The starting design was a helical minibinder of 69 residues that lay with its first and third helices against a hypoxanthine phosphoribosyltransferase from Verrucomicrobiota.

Target sequence: MAIFPKQPTIEVDLERILLTNEQIQTRLKELGATITAYYRQRDVNTITLVCITNGSIVFVADLMRYFDMHVRLDSMRISSYLEGTSASRKPQLAADISLDIRNEHVLVLDDILDTGHTLTKVLDVLGGKAPASVEVCVLLDKKERREVPIQANFVGFEIPNAFVVGYGLDFDQKYRNLACIGVLKH

Starting binder sequence: MADSYSSPYLRFEQAMAEVLAGGDDNLDEGAERLRERIRQSPDLSPAYKRFLLNRLESNVELYRASRRR

Here is the predicted structure of the unmutated complex.
Amino acid sequence: MAIFPKQPTIEVDLERILLTNEQIQTRLKELGATITAYYRQRDVNTITLVCITNGSIVFVADLMRYFDMHVRLDSMRISSYLEGTSASRKPQLAADISLDIRNEHVLVLDDILDTGHTLTKVLDVLGGKAPASVEVCVLLDKKERREVPIQANFVGFEIPNAFVVGYGLDFDQKYRNLACIGVLKH
Amino acid sequence: MADSYSSPYLRFEQAMAEVLAGGDDNLDEGAERLRERIRQSPDLSPAYKRFLLNRLESNVELYRASRRR
């Protein structure tokens, strides 16, 4: 069984590893089976994945290969580029999907759910496109950070209120290429 | 004016949170009231109503699943 080699040059910056790659892959196998069964039970044999970029790229690349069904893949980018006023914290659609999702079953994939504002915006945008259904899957859930009442339908891991990097998650555009998820040193 | 044009999904999420906060004894009545509000909304397309009704059922099922644990 192939595993990623150790990455000591960038792992030295971690205070600790929160989730090893092995733990992540084991969970993704379980999630893939759960999600496949969920859609099969509803007679759905094709889903459209909407990857929230860039943080979910590694997550989606790995998870989607555990789905035993047909998938279409698209992406959406949400940013807070229009900051500067009291309304500056509102998420904005920076790049929309290109596939037509009318009457399609959509699974949104994001790396982390904390406050919920990004996913609320995503669901608002996708709902306007007449999908047959939209469900939400996140790799990490920080429930303590929630500011809106959104829930994910599928969750990889619930995690404490810690600042994490790796497996696509960055700090200052660094550490996305860590094979694990870890907490940065002080 | 800005609040009257706020996202329909945000209004749905707030209404859904109120339904779930009512707890087990009020879930069925609260969910049915929200379904009817969605069905009767004059400003939403049939497709958007279907989207919200599906989100409602998903939230209810997640709530019920959490109670069975």

On helix 1 of the binder, Y9, L10 and E13 gathered around the target helix bearing T120, and A17 rested on the target loop residue P149. On helix 3, Y48 and F51 covered the target surface around G127, while R50, N54, R55 and S58 formed hydrogen bonds to nearby loops and strands. Below, positions up to 69 belong to the binder and higher ones to the target. All structures and outcomes were computed predictions, not measurements.

Q14W, in helix 1, ranked better than the starting design. The glutamine had only grazed target P149, whereas the tryptophan packed against it. Aromatic rings stack well on proline, which probably outweighed the loss of binder L62's packing on N153. This variant became the parent sequence.

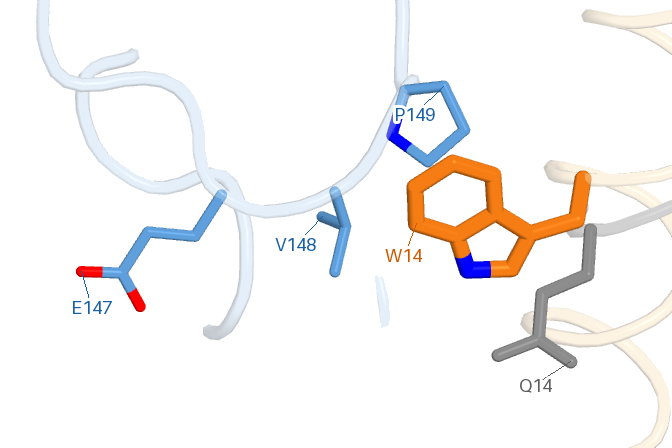
Q14W beside target E147, V148 and P149, with the old side chain in gray, the new one in orange and target residues in blue. Here and below, any dashes link polar atoms that lie close in one sampled model; the description keeps to bonds found in a majority of the models.

Combining E13N in helix 1 with R50T in helix 3 gave a far worse rank. E13 had hydrogen-bonded to T120 and packed on T120, P149 and I150, but the shorter asparagine reached only P149. R50 had bonded to N103 and the backbone of A130, while threonine made no lasting contact. The binder's L10 also left V148, and S58 lost its bond to N153. Either mutation could have been responsible.

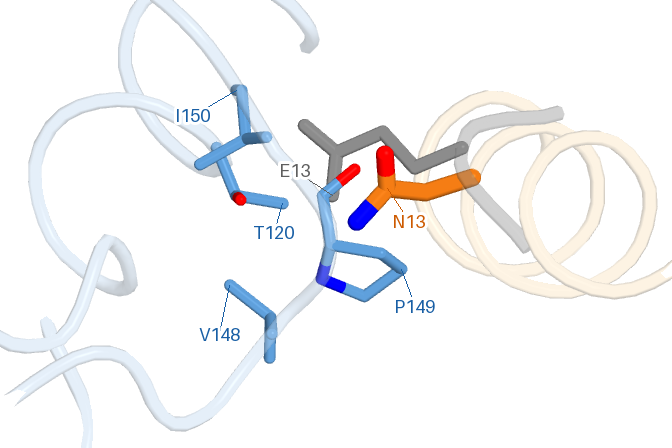
E13N with target T120, V148, P149 and I150.

R50D alone also ranked far worse, and the binder could no longer be placed with confidence. Aspartate is short and cannot donate the hydrogen bonds that arginine had offered N103 and A130. Together with the threonine variant, this suggested a need for a long donor here.

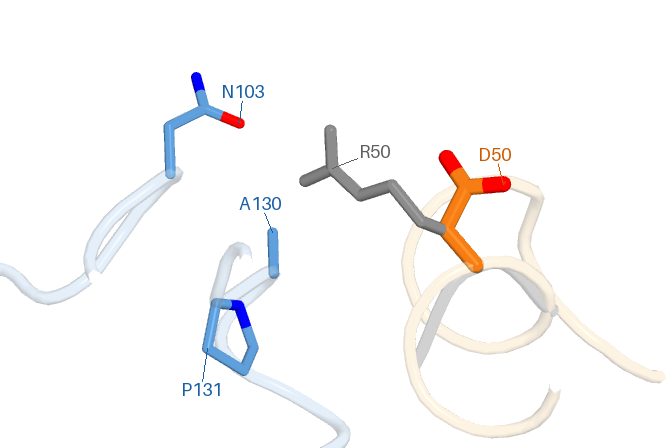
R50D laid onto the parent's pose, near target N103, A130 and P131.

With L20E, in helix 1, the design ranked far worse. The leucine had merely brushed Q151, and the glutamate found no regular partner. Yet the binder shifted on the target, breaking the hydrogen bonds from Y48 to D124 and from S58 to N153. The local contacts did not explain this movement.

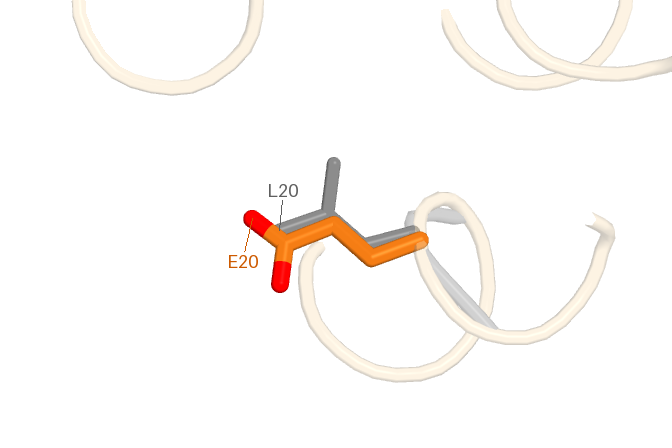
L20E with the parent binder laid onto the new pose and no target residue near enough to draw.

The variant carrying L10E and F51M ranked worse. L10 had packed on T120 and V148, which the glutamate touched only lightly. F51, in helix 3, had spanned L123, G127 and V134, whereas methionine retained only G127. A flexible chain plausibly filled this hydrophobic patch less well than a broad ring, although the two mutations were not separated. New packing of S7 on D124 and N54 on S133 did not compensate.

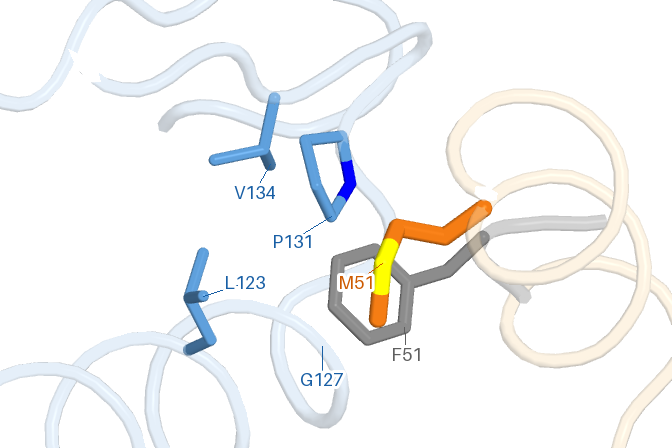
F51M with target L123, G127, P131 and V134.

Y48H, in helix 3, ranked far worse and left the binding pose uncertain. The tyrosine had lain over G127 and G128 while hydrogen-bonding to D124. Glycines expose a flat stretch of helix that suits an aromatic ring, and the smaller histidine probably could not both cover it and reach the aspartate.

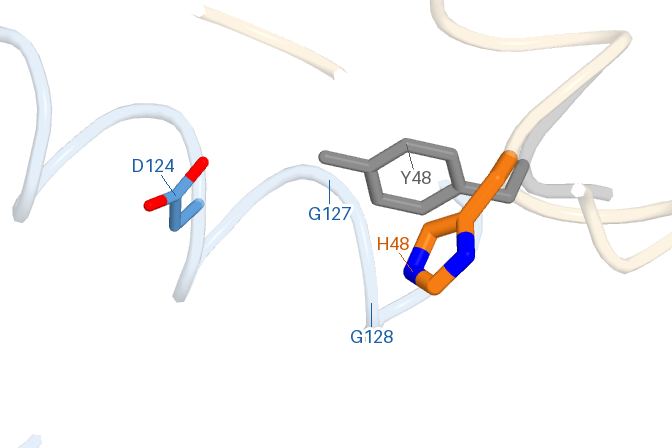
Y48H with target D124, G127 and G128.

A far worse rank also followed Y9K. Lysine packed on the same target residues as tyrosine, T120, L123 and D124, but its thin, charged chain was presumably a poorer cover for the leucine. Nearby, binder E13 lost its hydrogen bond and packing with T120 and settled against V148.

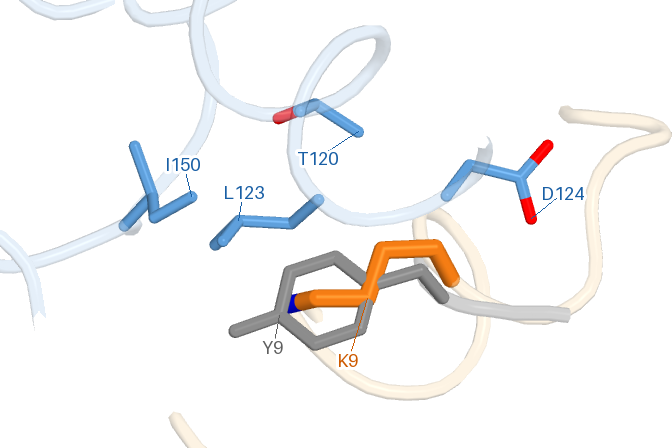
Y9K with target T120, L123, D124 and I150.

A17L ranked worse than the parent sequence. Both side chains packed on P149, so the contacts offered no clear explanation. The larger leucine may have crowded a spot where helix 1 passed close to the target loop.

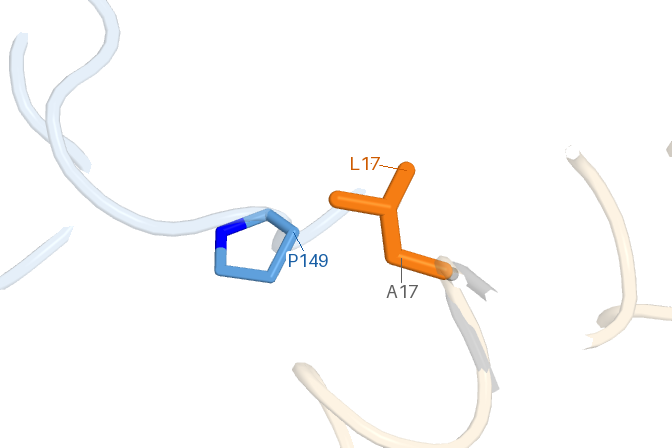
A17L with target P149.

Together, S7Y and Y9N ranked worse. In the loop before helix 1, tyrosine only skimmed D124, as serine had. N9 bonded to the backbone of T120 and still packed on D124, but no longer on L123. Binder R55 moved onto that leucine and lost its bond to the V134 backbone, while E13 again traded T120 for V148. Although not isolated, the change at position 9 agreed with the lysine variant in suggesting a preference for the ring.

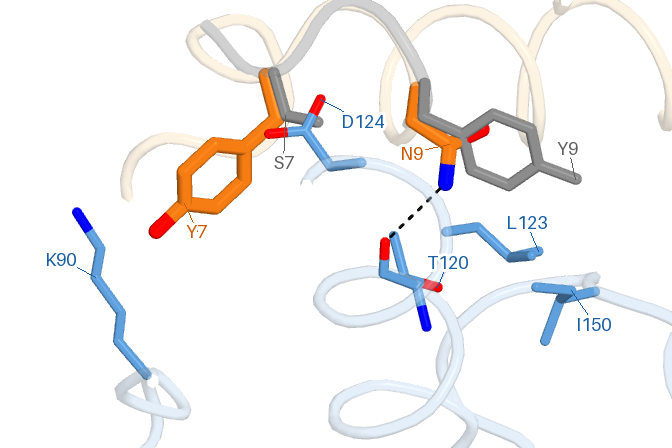
Y9N and S7Y with target K90, T120, L123, D124 and I150.

N59R, in helix 3, improved the rank. Asparagine had scarcely reached Q151, whereas arginine packed on it and hydrogen-bonded to the backbone of P149, its length apparently bridging the gap to this loop. E13 lost its contacts with T120 here too, so that loss alone was unlikely to explain the results at position 9. The mutation joined Q14W in the parent sequence.

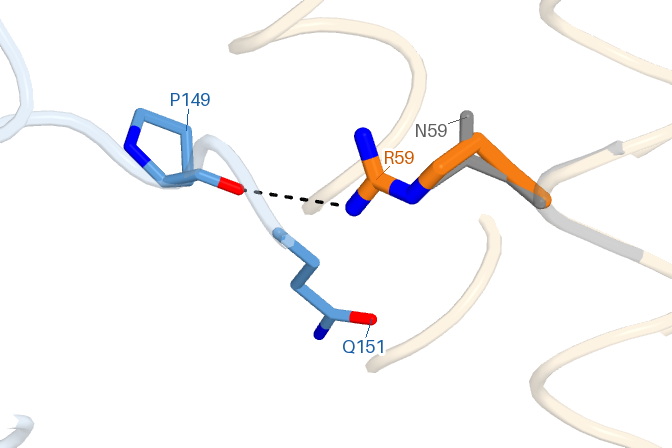
N59R with target P149 and Q151.

Pairing L10E with N54S ranked better still, and both mutations were carried forward. This time E10 kept the leucine's packing on T120 and V148, as the nonpolar stem of a glutamate can. In helix 3, serine gave up the asparagine's bond to the A132 backbone and lay loosely beside A132 and S133. These contacts did not account for the gain, and neither mutation could be credited alone. The result did point to F51M as the likelier cause of the earlier decline with L10E, though the parent had since changed.

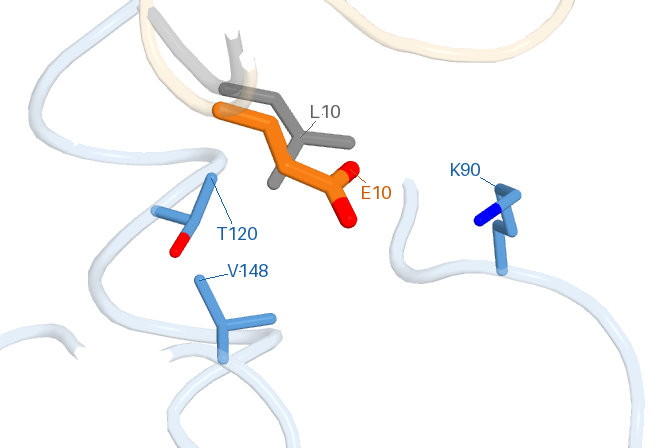
L10E with target K90, T120 and V148.

Y48Q ranked far worse. Glutamine kept neither the tyrosine's bond to D124 nor its cover of G127 and G128. Although F51 gained packing on P131, Y9 came away from T120 and L123, and R55 lost its salt bridge to E135. As with histidine, a side chain able to hydrogen-bond was not enough, which implied that the tyrosine's shape and reach helped seat the whole binder.

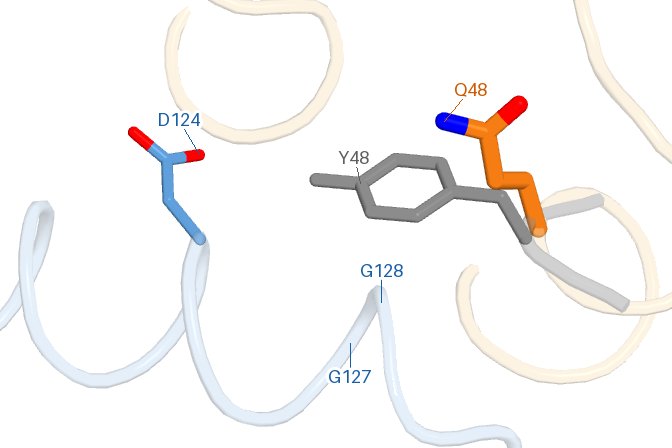
Y48Q with target D124, G127 and G128.

L20T with the loop mutation S41D left the rank essentially unchanged, and the parent was retained. Neither position held a persistent target contact before or after. Leucine thus seemed dispensable at position 20, and the earlier decline there may have been specific to glutamate.

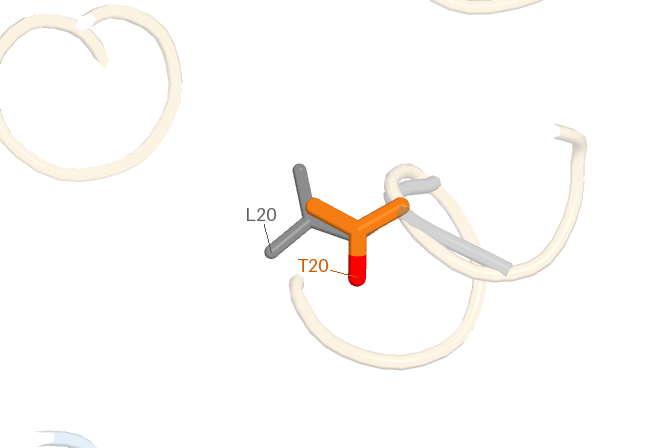
L20T, with no target residue close enough to be shown.

L62M, in helix 3, ranked level with the parent and was not adopted. Leucine had lightly touched Q151, A152 and N153, and methionine packed more firmly on Q151 and N153. The two hydrophobic side chains appeared interchangeable at this edge of the interface.

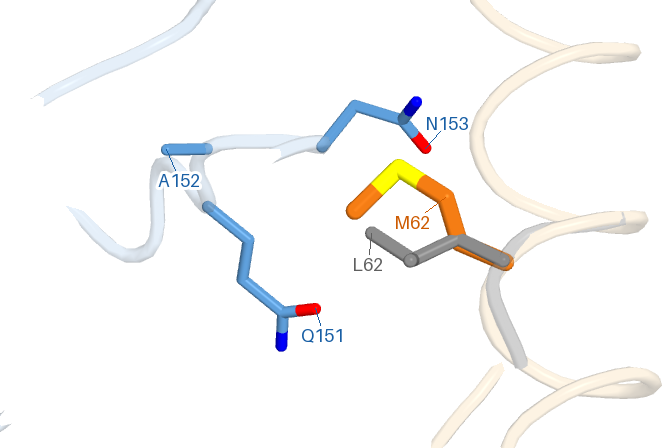
L62M with target Q151, A152 and N153.

L62D ranked far worse, even though aspartate replaced those light contacts with a hydrogen bond to N153. One possible reason was that it brought a negative charge near the region where binder R55 and S58 engaged the acidic E135. Aspartate also favors helices less than leucine or methionine does.

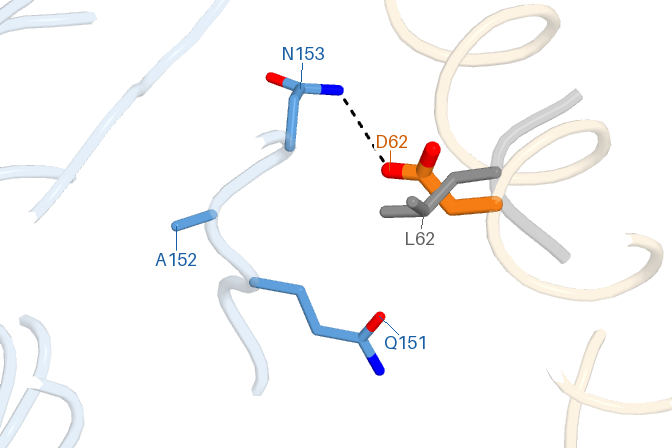
L62D with target Q151, A152 and N153.

The best design overall therefore carried L10E, Q14W, N54S and N59R. It ranked far better than the starting design, and its interface was predicted with confidence. In this model R59 still packed on Q151, although its bond to P149 was no longer seen.

Final binder sequence: MADSYSSPYERFEWAMAEVLAGGDDNLDEGAERLRERIRQSPDLSPAYKRFLLSRLESRVELYRASRRR

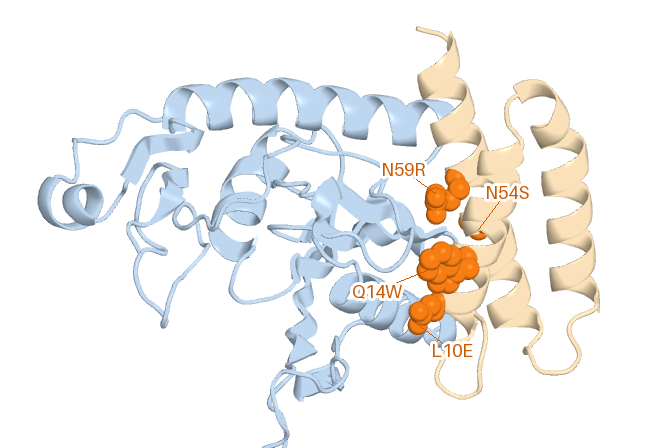
The final complex, with the target in pale blue, the binder in pale orange and the side chains that differ from the start as orange spheres.

Against this target, the predictions favored aromatic cover of the helix running from T120 to G128. That meant tyrosine at binder position 9 over L123, tyrosine at 48 across the glycines and bonded to D124, and probably phenylalanine at 51 between L123 and V134. The target loop around P149 and Q151 was best met by tryptophan at 14, a small alanine at 17 and a long arginine at 59. Arginine was also preferred at 50, although its bonds did not persist in the final model. R55 and S58 supplied polar contacts to E135 and N153 but were never varied, and glutamate at 10 and serine at 54 were favored only as a pair. The predictions argued against replacing the interface rings with slimmer or more polar side chains, adding bulk at 17, and placing an acidic residue at 20, 50 or 62.